We start with a 64-residue minibinder that lays its third strand alongside a strand of the target, while its helix and second strand flank the seam. The target is the nucleotidyl transferase AbiEii toxin of a type IV toxin–antitoxin system from Acidobacteriaceae, possibly just one domain of it. Every structure and outcome here is a model's prediction, not a laboratory measurement.

Target sequence: MSRRDEQLALFAAFHAAGVEYAVVGGVAVNAHGFVRNTRDLDIFLRPTVENAHAAFNALKALGAPVEGLEATDLLTDDGQYQFQTEFNRVDLLTFIGEMQFDTVWRNRVDTEIDGVPVRFISRTDLIENKRQVGRLIDLADVEQLSVIPEADQLRLQED

Starting binder: MKAKLFAEIELPDFASRFLYRILDGRLYMAAFFKYKKGKPRDSDKQNKLSDEIYEEIKEELKKQ

Modelled complex:
Amino acid sequence: MSRRDEQLALFAAFHAAGVEYAVVGGVAVNAHGFVRNTRDLDIFLRPTVENAHAAFNALKALGAPVEGLEATDLLTDDGQYQFQTEFNRVDLLTFIGEMQFDTVWRNRVDTEIDGVPVRFISRTDLIENKRQVGRLIDLADVEQLSVIPEADQLRLQED
Amino acid sequence: MKAKLFAEIELPDFASRFLYRILDGRLYMAAFFKYKKGKPRDSDKQNKLSDEIYEEIKEELKKQ
Repeated sequence: MSRRDEQLALFAAFHAAGVEYAVVGGVAVNAHGFVRNTRDLDIFLRPTVENAHAAFNALKALGAPVEGLEATDLLTDDGQYQFQTEFNRVDLLTFIGEMQFDTVWRNRVDTEIDGVPVRFISRTDLIENKRQVGRLIDLADVEQLSVIPEADQLRLQED
Repeated sequence: MKAKLFAEIELPDFASRFLYRILDGRLYMAAFFKYKKGKPRDSDKQNKLSDEIYEEIKEELKKQ
């Protein structure tokens, strides 16, 4: 098992459960062509009860610890779920700065990697999100994304 | 196998609980962090704590 294989397994489980999501953060930066190491996999989830149940079912199928949690705990404004393995830290986010999920969803990039459907935040929305967050590393990502050519095909980082 | 609660240390204010389980020889850990919508998430602090606890659980399991 590798980091990339584990990421694909997560995306396959999310697809099978019907989860509406977009990959954001550093993995999305890598996919859009600025490759830098990250152990973080940030997932933006549609903040609905139905989608929370779908995501919860996918987490159970992946073996993620969920004991004592309800699916709707994924929707709380004052909490955030992360699961970690040897390879990845996966953050499940119901908000990213001031971005609306419907905006990110309409603009999303749907791709297929090794036969697995994967959904990414668009380059434009990724840049907007990082400008809103505004940490030095986010603004450095914006600078790099703004000067590199748009990728023809989004990719996961190789191991 | 059901996940276990990690209770070896008192957690800082930004974390509420950590759960872990072994499945097929691999350690899976879950963390629940506190933050407020509209404020920046301090992912560096979250990730530092997660890595420390993940490694502590790994080391404890090797002693068993």

Binder Met29, Ala31, Phe33 and Tyr35 make backbone hydrogen bonds to target Gln84, Gln82, Gln80 and Asp78. The helix offers polar side chains to those glutamines and to target Arg39 and Arg89, and several binder residues gather around target Pro65. We compare each variant with the reference, the best design so far.

For binding to the target, Lys34→Ile + Tyr54→Asn is predicted to be harmful. On the helix, Tyr54 lies across target Gln84, Thr85 and Glu86 and hydrogen-bonds to the Glu86 backbone; the shorter asparagine only grazes Gln84. Position 34 makes little contact either way, so the lost ring is the likelier cause.

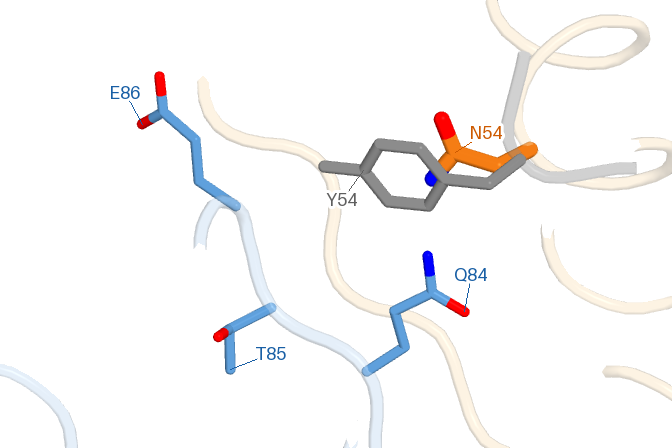
Tyr54→Asn near target Gln84, Thr85 and Glu86, with the old side chain gray, the new one orange and the target blue. Here and below, any dashes link polar atoms that lie close in one sampled model; the text follows the consensus of the predictions, so the two can differ.

Predicted affinity following Phe33→Arg + Ser50→Tyr turns out far lower. Phe33 on the third strand and Ser50 on the helix both touch target Gln82. The variant cannot be placed reliably, so crowding by two long side chains is only a guess.

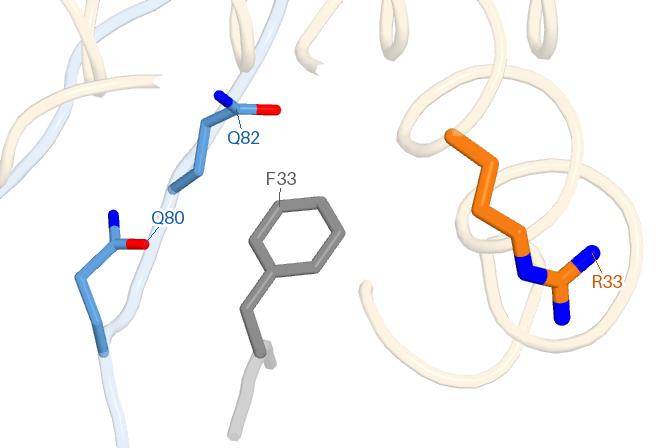
Phe33→Arg, overlaid on the reference pose, with target Gln80 and Gln82.

As for Arg26→Phe + Ala30→Gln, the binder ends up binding far worse in the model. On the third strand, Arg26 touches target Met1, and Ala30 tucks against target Pro65 and Tyr81. Glutamine may be too large and polar for that spot, but no dependable arrangement emerges to tell us.

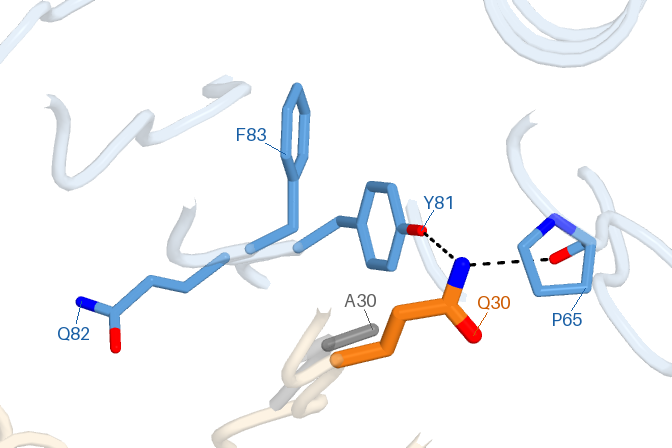
Ala30→Gln with target Pro65, Tyr81, Gln82 and Phe83.

With Tyr20→Trp + Asp51→Thr installed, we have a roughly equivalent predicted binder. Position 20, on the second strand, only brushes target Pro65 with either ring. On the helix, Asp51 gives up salt bridges to target Arg39 and Arg89, and threonine keeps a hydrogen bond to Arg89. A new bridge from binder Arg17 to target Asp73 may compensate. The reference stays.

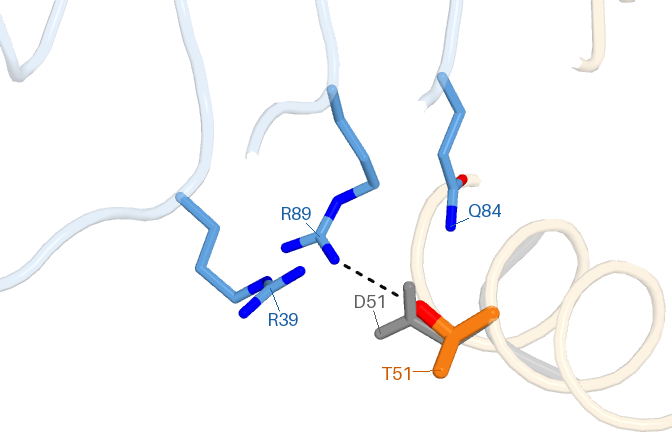
Asp51→Thr with target Arg39, Gln84 and Arg89.

For binding, Met1→Glu + Leu19→Ile is predicted to be inconsequential. The binder's first residue hardly participates. On the second strand, isoleucine keeps leucine's contact with target Pro65 and adds Val66 and Glu67, yet the broader contact brings no clear gain, and we keep neither replacement.

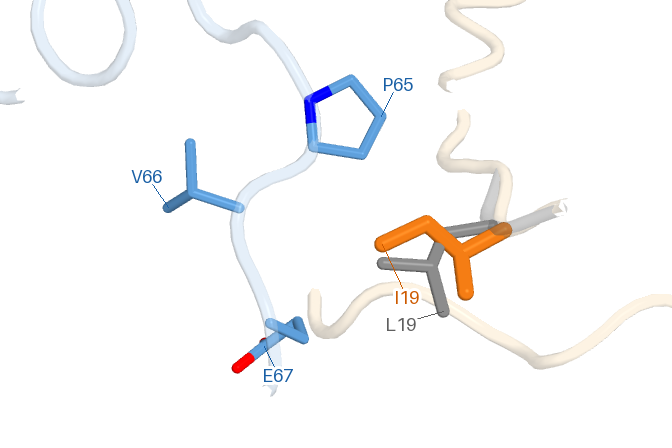
Leu19→Ile with target Pro65, Val66 and Glu67.

Computed affinity after Arg21→Lys + Arg41→Asn is far lower. From the second strand, Arg21 hydrogen-bonds to the backbone of target Gly63 and Ala64 and pairs with Glu67. Lysine, lacking arginine's branched head, retains only the Gly63 bond among these. In the binder's loop, Asn41 loses the salt bridges to target Asp42 and Asp91. Either loss could matter.

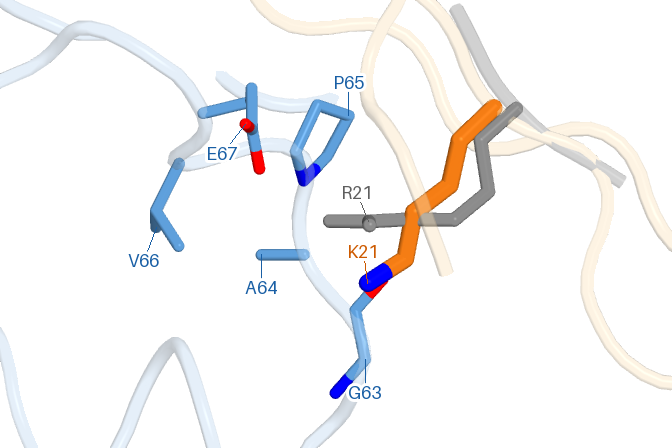
Arg21→Lys with the target loop from Gly63 to Glu67.

As for Phe32→Gln + Asn47→Leu, the modelled binder binds far worse. Phe32, on the third strand, rests against target Leu69, Asp73 and Tyr81, where glutamine makes only glancing contact. On the helix, leucine touches target Arg39 and Arg89 but cannot reproduce Asn47's hydrogen bonds to Asp40, Gln82 and Arg89. Both sites plausibly suffer.

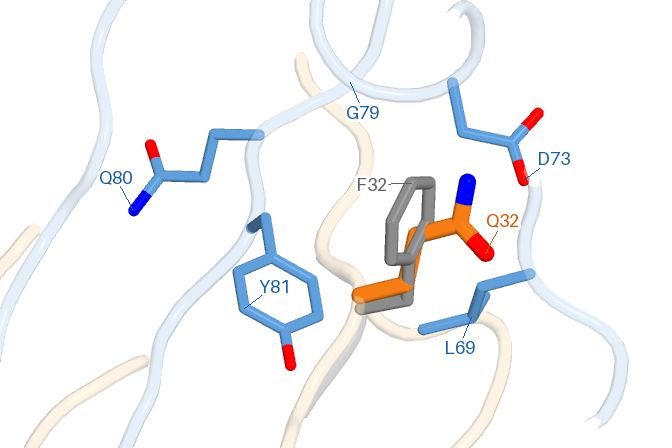
Phe32→Gln with target Leu69, Asp73, Gly79, Gln80 and Tyr81.

With Arg17→Asp + Phe32→Tyr in place, we expect a far inferior binder. Tyrosine keeps target Leu69 and hydrogen-bonds to the Asp73 backbone, but trades Tyr81 for Gln80. Asp17, on the second strand, loses arginine's faint contacts with target Gly68 and Leu69. It also adds negative charge near an acidic stretch of the target, which may be the larger problem.

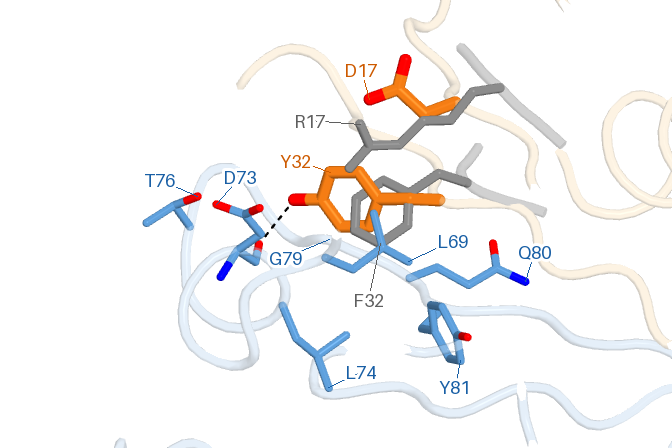
Phe32→Tyr and Arg17→Asp, with target residues including Leu69, Asp73, Gln80 and Tyr81.

For binding to the target, Tyr28→Ile + Phe32→Lys is predicted to be beneficial. On the third strand, isoleucine preserves the contacts with target Pro65 and Thr85 and adds Ala64. Lysine still lies against target Tyr81 and forms a salt bridge with Asp73, which phenylalanine, glutamine and tyrosine cannot do. We can't divide the credit, and both replacements enter the new reference.

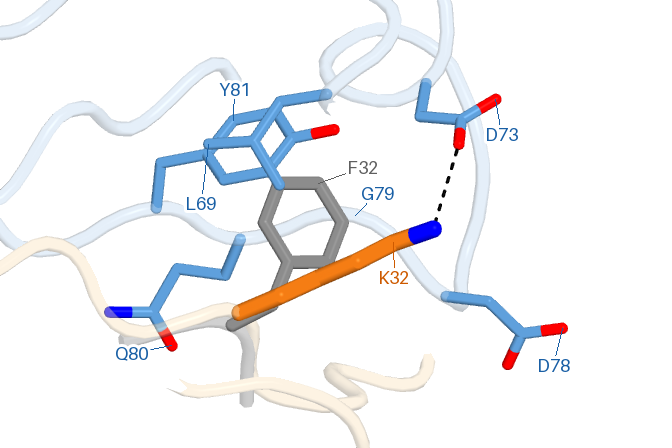
Phe32→Lys with target residues including Asp73, Asp78, Gly79 and Tyr81.

Predicted affinity following Tyr20→Ile + Lys37→Ala comes out far lower. Position 20 remains at the fringe of target Pro65. In the loop, Lys37 touches target Phe95 and bonds through its backbone to Asp77; alanine holds neither interaction. That loss may explain the drop, though isoleucine could also disturb the binder's own fold.

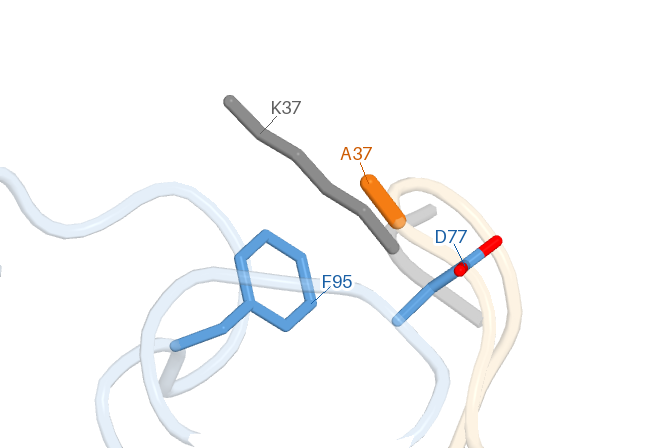
Lys37→Ala with target Asp77 and Phe95.

As for Ile28→Lys + Tyr35→Leu, the binder is expected to bind far worse. The first replacement puts a charge against the largely nonpolar patch of target Ala64, Pro65 and Thr85. The second removes a ring from target Gln80 and Phe95, at the strand's other end. The model finds no trustworthy placement, so these remain suspicions.

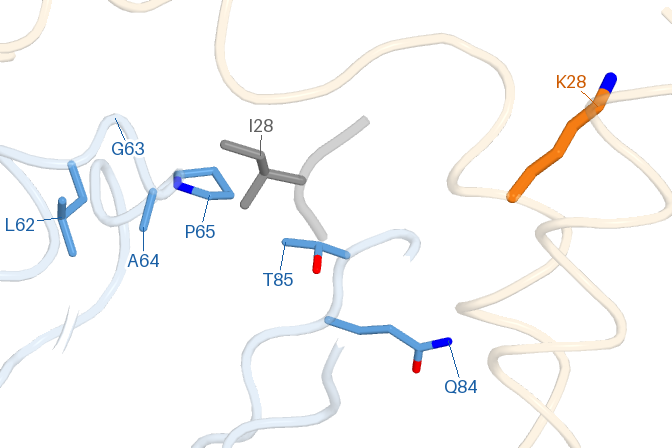
Ile28→Lys, overlaid on the reference pose, with target Leu62 to Pro65, Gln84 and Thr85.

With Phe33→Leu + Asp51→Gly installed, the prediction is a far inferior binder. Leucine preserves the backbone bond to target Gln80 and the contacts with Gln80 and Gln82. Glycine, however, loses the bonds to target Arg39, Arg89 and Gln84. Since the threonine variant managed without the salt bridges, the trouble may be losing every polar bond here, or glycine loosening the helix.

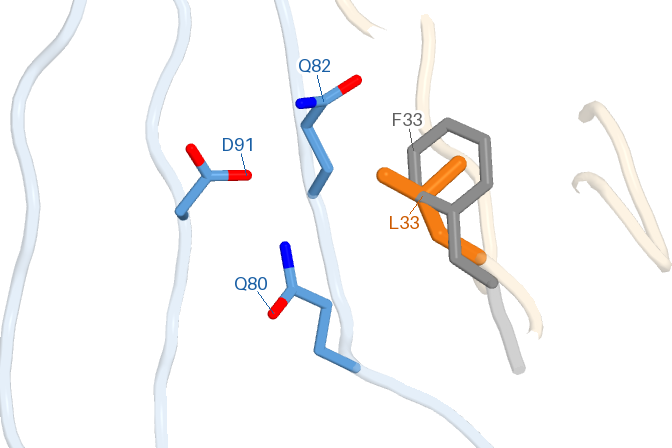
Phe33→Leu with target Gln80, Gln82 and Asp91.

For binding, Leu19→Tyr + Ile22→Val is computed to be beneficial. On the second strand, tyrosine keeps leucine's contacts with target Pro65 and Leu69 and adds Gly68, as a flat ring against a loop might. Position 22 has no steady target contact before or after, so any contribution is probably indirect. This pair joins the reference.

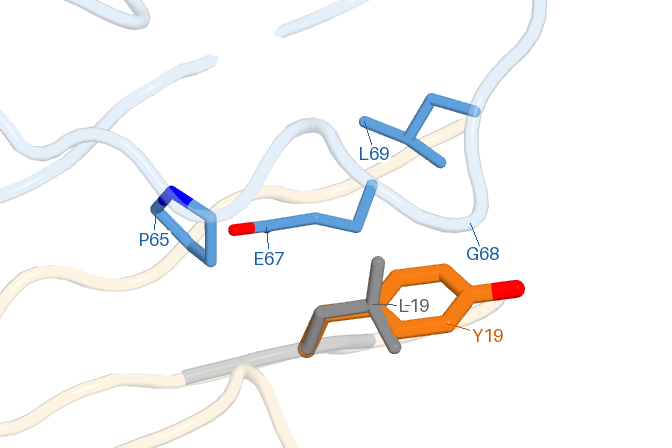
Leu19→Tyr with target Pro65, Glu67, Gly68 and Leu69.

Modelled affinity after Leu27→Val + Ala30→Pro is lower. Position 27, on the third strand, skims target Gln84 to Glu86 either way. Proline keeps target Pro65 but exchanges Phe83 for Tyr81, while binder Arg21 loses its bonds to target Ala64 and Glu67. Proline's constrained backbone may distort the strand and shift its neighbors.

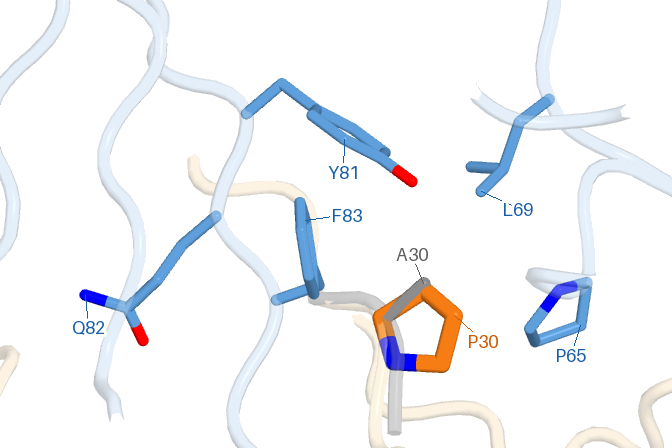
Ala30→Pro with target Pro65, Leu69, Tyr81, Gln82 and Phe83.

As for Tyr35→Trp + Tyr54→Leu, the binder ends up binding worse in the prediction. Tryptophan keeps tyrosine's backbone bond and contact with target Asp78. Leucine reaches only target Gln84, giving up Thr85 and Glu86, so suspicion falls on the helix replacement.

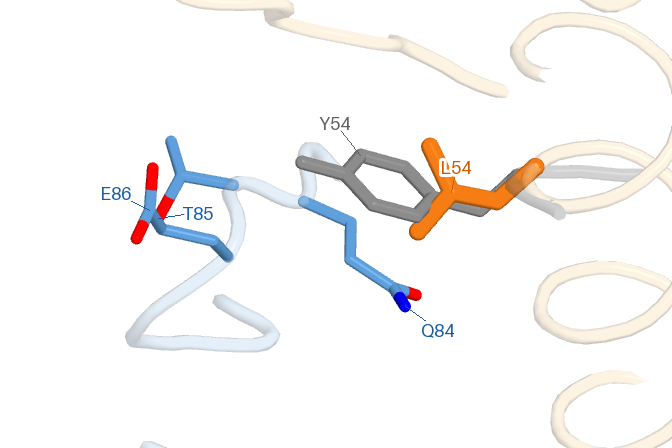
Tyr54→Leu with target Gln84, Thr85 and Glu86.

With Gln46→Asn + Tyr54→Met in place, we get a far inferior predicted binder. On the helix, Asn46 still hydrogen-bonds to target Gln80. Methionine covers target Gln84 and Thr85 but, like asparagine and leucine at this position, misses Glu86. Binder Tyr19 also loses target Pro65 and Leu69. These contacts don't fully explain the size of the drop.

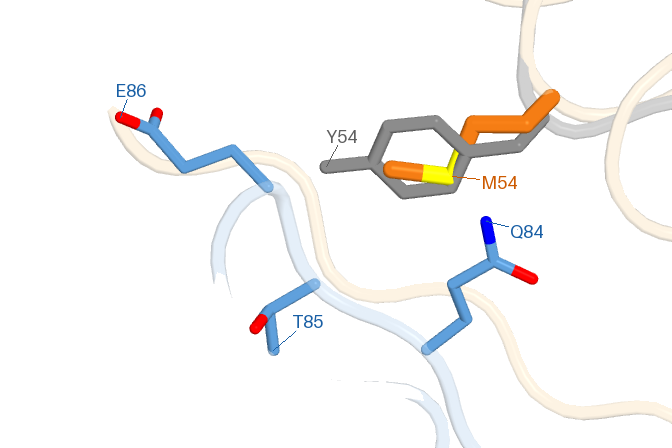
Tyr54→Met with target Gln84, Thr85 and Glu86.

The best design overall therefore carries Leu19→Tyr + Ile22→Val + Tyr28→Ile + Phe32→Lys. It is predicted to bind far better than the start, with a confidently modelled interface.

Final binder: MKAKLFAEIELPDFASRFYYRVLDGRLIMAAKFKYKKGKPRDSDKQNKLSDEIYEEIKEELKKQ

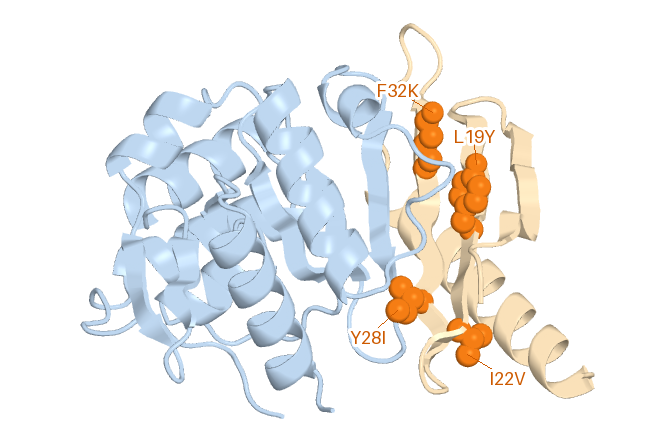
The final complex, with the target pale blue, the binder pale orange and the replaced side chains as orange spheres.

So what does this target want? Remembering that replacements came in pairs, the predictions favor an undisturbed binder strand, residues 29 to 35, paired with the target from Gln84 back to Asp78. Around target Pro65 they favor tyrosine at binder position 19, isoleucine at 28, a small alanine at 30, and arginine at 21 to hold the loop backbone and Glu67. At 32 they favor lysine, which can lie along target Tyr81 and pair with Asp73.

On the binder's helix, the preference is for hydrogen-bonding side chains at 46, 47, 50 and 51, facing the target's glutamines and arginines, and for tyrosine at 54, reaching the target's Glu86 backbone. Phe33, Tyr35, Lys37 and Arg41 are safest kept. The predictions argue against an acid at binder position 17, lysine at 28, glutamine or proline at 30, leucine at 47, glycine at 51, and giving up the tyrosine at 54.